Student: What surface does this 80-residue minibinder cover on its target, L-2-amino-thiazoline-4-carboxylic acid hydrolase from Alphaproteobacteria?

Target: MSEQRRIPIIEQRRIEANVLASVYQELKARRGEGEARSVIGDAVTRAAIRQGESFAGELDHPADFADFSAILPNWTAGGALEMTVLEAGPETLSFNVTRCRYAEMYRAMGLGDIGDLLSCNRDGAFCEGFNPKMKLRRTQTIMSGASHCDFRYSMEDEAAQ

Starting binder: QEDDDDDDEDDELDEEIEELAEKFKDILKNFPDDEIGIFFWELYKKMDEYADDDFDLEAIKEAMQLLIEVLDKIVEDDHQ

Computed backbone of the complex, before any changes:
Amino acid sequence: MSEQRRIPIIEQRRIEANVLASVYQELKARRGEGEARSVIGDAVTRAAIRQGESFAGELDHPADFADFSAILPNWTAGGALEMTVLEAGPETLSFNVTRCRYAEMYRAMGLGDIGDLLSCNRDGAFCEGFNPKMKLRRTQTIMSGASHCDFRYSMEDEAAQ
Amino acid sequence: QEDDDDDDEDDELDEEIEELAEKFKDILKNFPDDEIGIFFWELYKKMDEYADDDFDLEAIKEAMQLLIEVLDKIVEDDHQ
Repeated sequence: MSEQRRIPIIEQRRIEANVLASVYQELKARRGEGEARSVIGDAVTRAAIRQGESFAGELDHPADFADFSAILPNWTAGGALEMTVLEAGPETLSFNVTRCRYAEMYRAMGLGDIGDLLSCNRDGAFCEGFNPKMKLRRTQTIMSGASHCDFRYSMEDEAAQ
Repeated sequence: QEDDDDDDEDDELDEEIEELAEKFKDILKNFPDDEIGIFFWELYKKMDEYADDDFDLEAIKEAMQLLIEVLDKIVEDDHQ
């Protein structure tokens, strides 16, 4: 048994989804859908930033795309994401996710309408914790019905406009 | 030997989970509505069952942290 082993992220998301589904329904019933989505979304976003900070804290240098690529297996383990790398270098990282078992899992749980809050919205937030200069541009997701997620990362200067 | 036959990693996670549980209970004092308090208490008990299994305690800790973030946001919204 590995002492530093993290469980696959998809399993973590399943546990979180089971708990948060109940919270979402209760908040929706008592406070309305808008507030329920805002509360869940904000909590998950803050957790994603913390997770990014946690991974960065294991490094003795500012995180770069080689470091980011080294941790991707935490998300892709067991085929949870199938992806095609388009470009990988020190200033850019581009890939498409062509199958997302997170989306399949949420839909099977009846949670398709909040899968974006539970997973997709984490991706940009993670970068804020991991290296604030890493910027994610993504225009579509499998969660929202597209054929693929178009992940386009870039490394930006501190004065990015 | 005097030390507990310890898995120090698990002992520290158990203490972190207990600390989060205390924060959780403390925040619940802000919910005088019995329905909300009961609901979140039931969620806490469900998570405690996971902690008794051969499941990764780190996953339980992160789920509890998420619940605390949710409760904090609700309290913030109620003060607005």

Tutor: It covers a mostly helical patch near the target's N-terminus, where hydrophobic I15, V19, V23, L27, V39 and A43 are bordered by charged R30, R31, D42, R46 and R50. The binder's second and third helices lie against it, and the loop between them reaches target I7. All structures and binding effects here are computational predictions, with no measurements behind them.

Student: Each trial edits the best binder so far, the template. If I drop F55E from the panel, do I miss a better binder?

Tutor: No, predicted binding declines. F55, in the binder's loop, rests against target I15, and with glutamate the complex cannot be modelled reliably. A charged side chain probably makes a poor cover for that isoleucine.

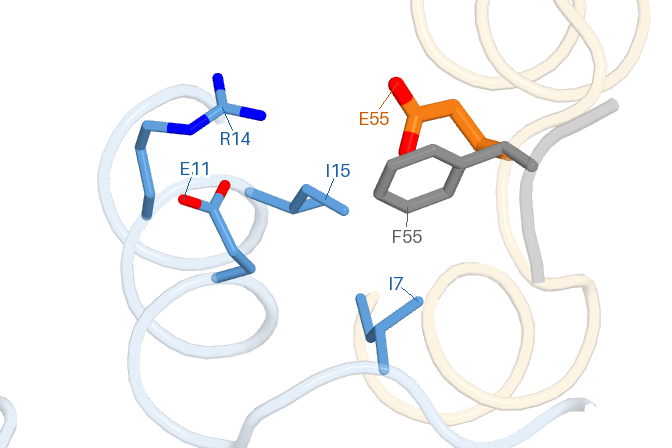
F55E near target I7, E11, R14 and I15, with the old side chain gray, the new one orange and target residues blue. Each close-up shows one of several predicted models, with close polar atoms joined by dashes; some don't hold up in repeat predictions, and the text doesn't count them.

Student: Would E69V, if built, beat the template?

Tutor: Probably not; it is predicted to fall short. E69, on the binder's third helix, lies against target A43 and forms salt bridges with R46 and R50. Valine cannot pair with arginines, which may be why its placement is uncertain.

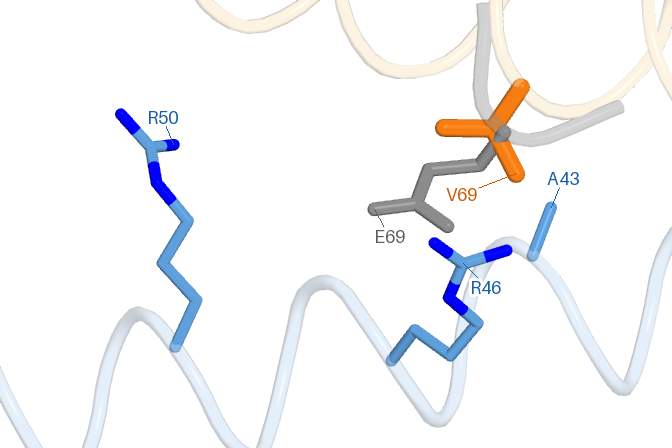
E69V with target A43, R46 and R50.

Student: Is binding preserved with L66Y?

Tutor: No, it is greatly reduced in the prediction. The third helix's L66 nestles among target E16, A43, V44 and A47. No dependable arrangement emerges for tyrosine, whose ring is likely too bulky there.

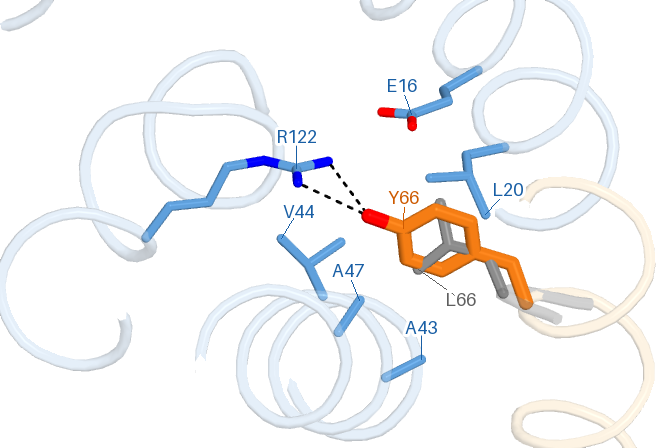
L66Y among target E16, L20, A43, V44 and A47.

Student: Is it correct that M47A outperforms the template?

Tutor: No, it is predicted to underperform by a wide margin. M47, on the binder's second helix, only grazes target V19, and the variant has no trustworthy docking. So light a contact doesn't explain the loss; perhaps methionine also supports the binder's own fold.

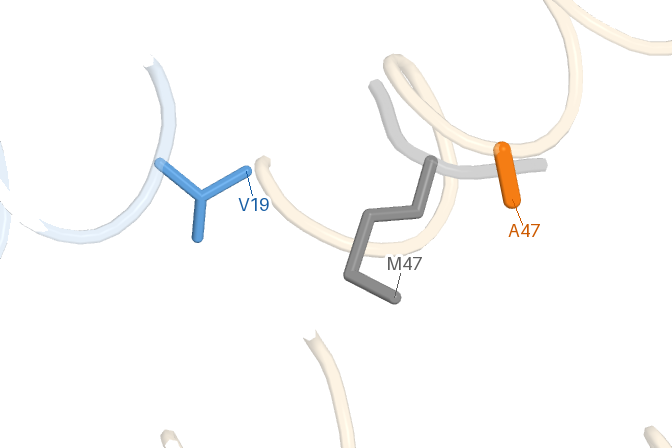
M47A near target V19, with the variant laid onto the earlier design's pose.

Student: I'm tempted to skip L67F. Would I overlook an improvement?

Tutor: No, computed binding weakens. L67, on the third helix, presses against target V19, while the phenylalanine variant finds no clear position. Both residues are hydrophobic, so size or shape is the likely problem.

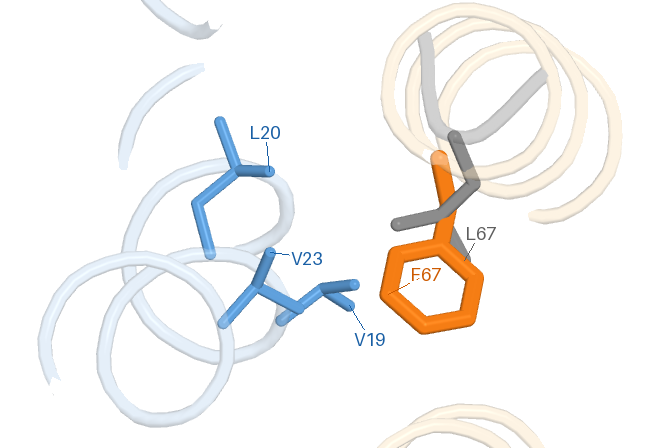
L67F beside target V19, L20 and V23.

Student: Suppose E58T were made. Would it bind better than the template?

Tutor: Probably worse, by the prediction. E58, early in the third helix, has no lasting contact with the target, yet threonine leaves the docking in doubt. The contacts don't explain this.

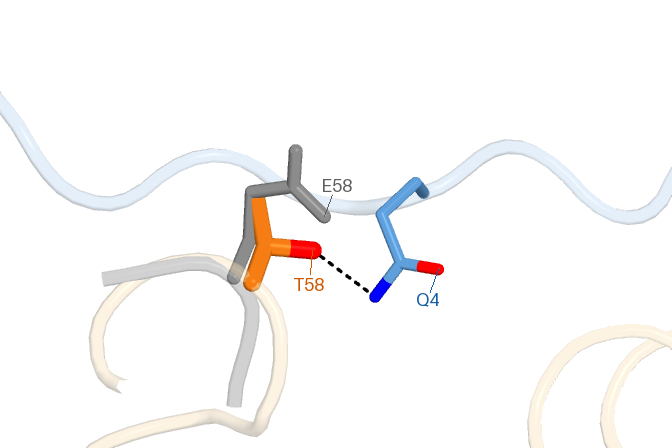
E58T with target Q4.

Student: Does binding hold up with V70Y?

Tutor: No, it is expected to fall. The third helix's V70 sits against target V39, and the tyrosine variant cannot be placed with confidence. A large ring may hold the helices apart where a compact valine fits.

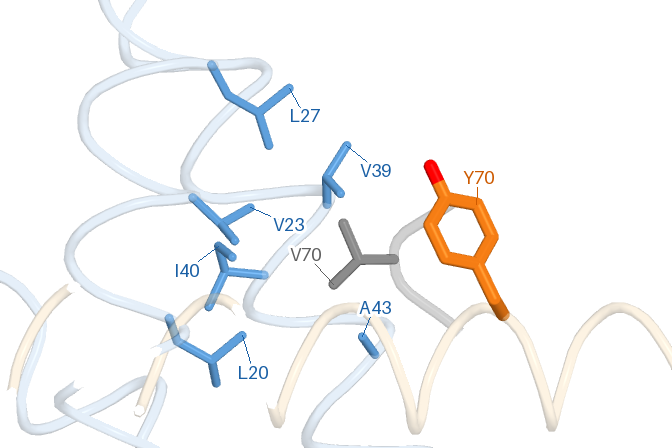
V70Y near target L20, V23, L27, V39 and A43, with the variant laid onto the earlier design's pose.

Student: Can I say that E62D outperforms the template?

Tutor: No, it underperforms in the prediction. E62, on the third helix, just brushes target Q12, and aspartate yields no convincing complex. The charge is unchanged, so shorter reach or aspartate's weaker preference for helices may matter, though the contacts can't settle it.

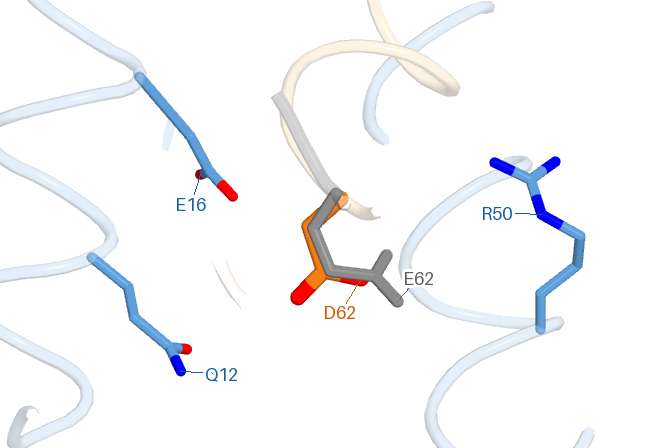
E62D with target Q12, E16 and R50.

Student: Would leaving out A63I mean missing a better binder?

Tutor: Yes, keep it; it is predicted to bind far better. The third helix's A63 hardly reaches target Q12 and I15, whereas isoleucine fits against I15, E16 and V19. It appears to fill space that alanine leaves empty, burying more hydrophobic surface. The template now carries A63I.

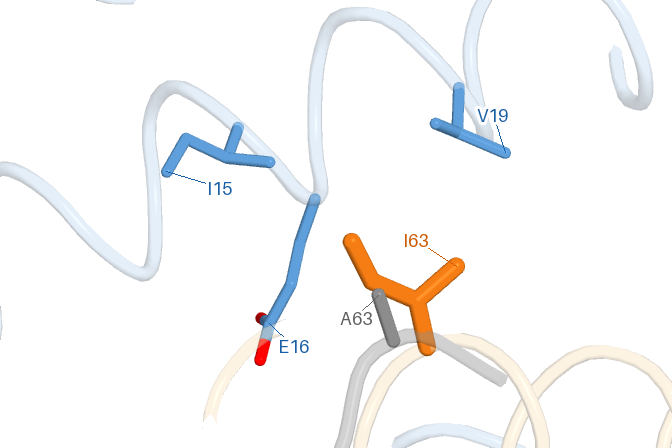
A63I with target I15, E16 and V19.

Student: If A59T were added, would it beat this template?

Tutor: Most likely, yes; predicted binding improves. In the template, A59, near the start of the third helix, only skims target I7 and I15. Threonine settles against Q12 and I15, and its mix of methyl and hydroxyl groups plausibly suits that partly polar spot. The template now carries A59T/A63I.

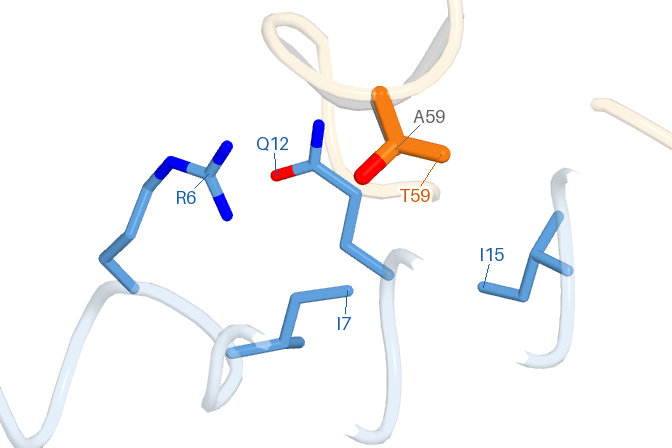
A59T with target R6, I7, Q12 and I15.

Student: Is binding maintained with D56Y?

Tutor: No, modelled binding drops. D56, in the binder's loop, lies against target R6 and I7. Tyrosine meets I7 and I15 instead, while binder F55 moves from I15 to I7. The new ring seems to displace a useful neighbor, and losing a negative charge near R6 may also hurt.

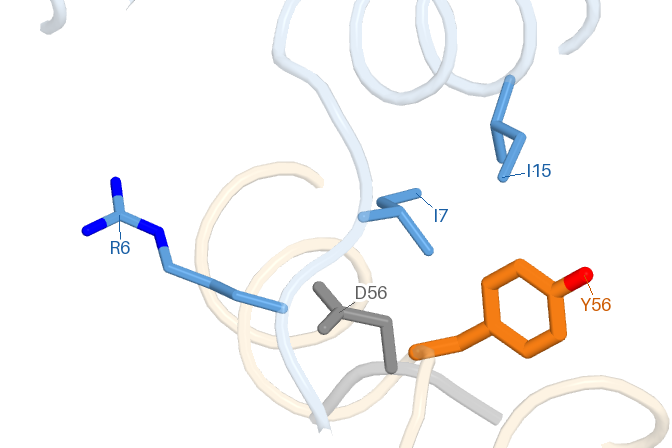
D56Y with target R6, I7 and I15.

Student: Is it fair to say that I63Y outperforms the template?

Tutor: No, it is predicted to do far worse. The binder's I63 fits against target I15, E16 and V19, and tyrosine leaves the complex without a reliable pose. The space that takes isoleucine probably cannot accommodate a long, rigid ring.

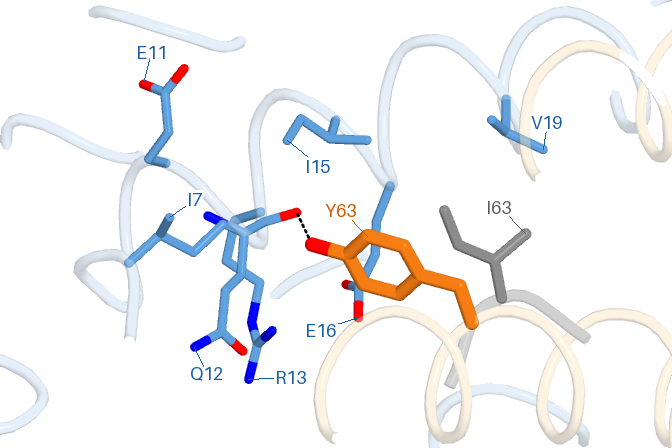
I63Y near target Q12, I15, E16 and V19.

Student: I'm inclined to drop D6E. Would I lose a better binder?

Tutor: No, predicted binding is about the same. D6, on the binder's first helix, makes no persistent contact, and glutamate only grazes target M1. Keeping the charge this far from the main interface apparently changes little, and the template retains D6.

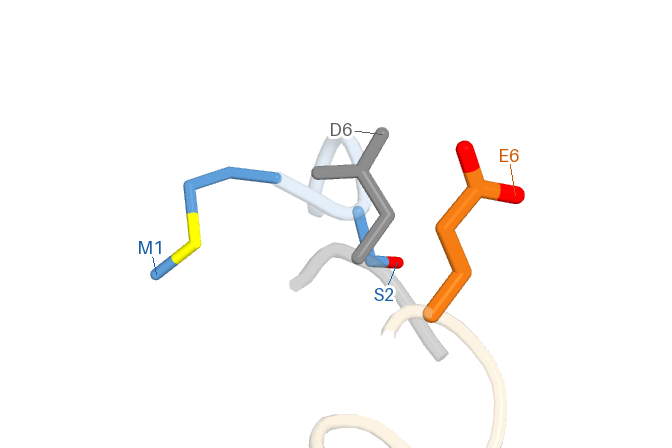
D6E with target M1 and S2.

Student: Assuming F39T were built, would it beat the template?

Tutor: Probably not; it is predicted to fall far short. F39, on the second helix, spreads across target S22, V23 and E26, while threonine scarcely reaches S22. The binder shifts, losing salt bridges from its D33 to target R31 and its E35 to target R30. Binder Y50, T59 and E62 gain contacts with target I15, I7 and R6, respectively, but these don't compensate. The ring probably anchors that end of the interface.

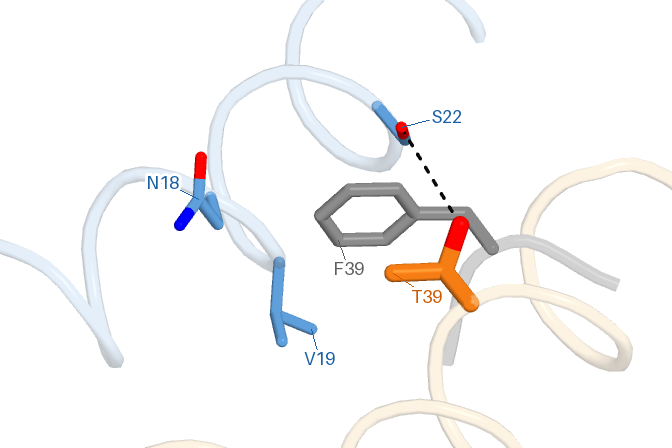
F39T near target N18, V19 and S22, with the old binder laid onto the new pose.

Student: Is binding preserved with I63F?

Tutor: No, the prediction shows a steep decline. Like isoleucine, phenylalanine meets target E16 and V19, but it trades I15 for L20, which binder L66 now touches too. Binder D56 loses target I7, and binder T59 loses target I15. Even relief of the like-charge pairing between binder E62 and target E16 doesn't rescue it. Since tyrosine also fares poorly, ring bulk is a likelier cause than the hydroxyl.

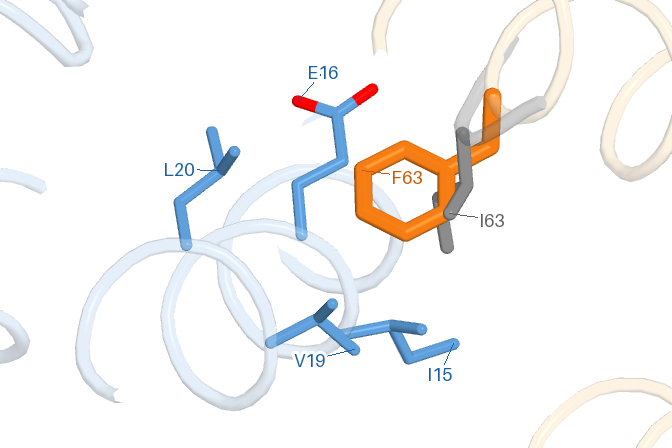
I63F with target I15, E16, V19 and L20.

Student: Which design is best overall?

Tutor: A59T/A63I, which has a confidently modelled interface and is predicted to bind far better than the start.

Final binder: QEDDDDDDEDDELDEEIEELAEKFKDILKNFPDDEIGIFFWELYKKMDEYADDDFDLETIKEIMQLLIEVLDKIVEDDHQ

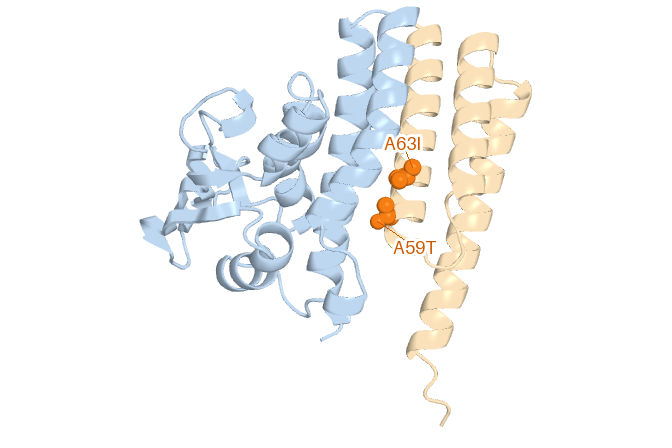
The final complex, with the target pale blue, the binder pale orange and the side chains changed by A59T/A63I as orange spheres.

Student: What does this target want from a binder?

Tutor: The predictions favor a closely fitted hydrophobic center. On the binder's third helix, that means branched, medium-sized I63 against target I15 and V19, with small, partly polar T59 beside target Q12 and I15. They favor keeping aliphatic L66, L67 and V70, along with the binder's aromatic F39 over target V23, F55 on target I15 and M47 by target V19. Binder F40, L43 and I74 also contribute contacts, though no trial tests them.

Around the rim, they favor acidic binder residues near target arginines: E69 and E62 by R50, and D56 by R6. Untested salt bridges join binder E35 to target R30, binder D33 and D78 to target R31, and binder K73 to target D42.

They argue against the aromatic rings tried at binder positions 56, 63, 66, 67 and 70, against shrinking F39 or M47, and against a negative charge at 55 or losing one at 69. They also favor leaving the binder's E58 and E62 alone, for reasons the contacts don't establish.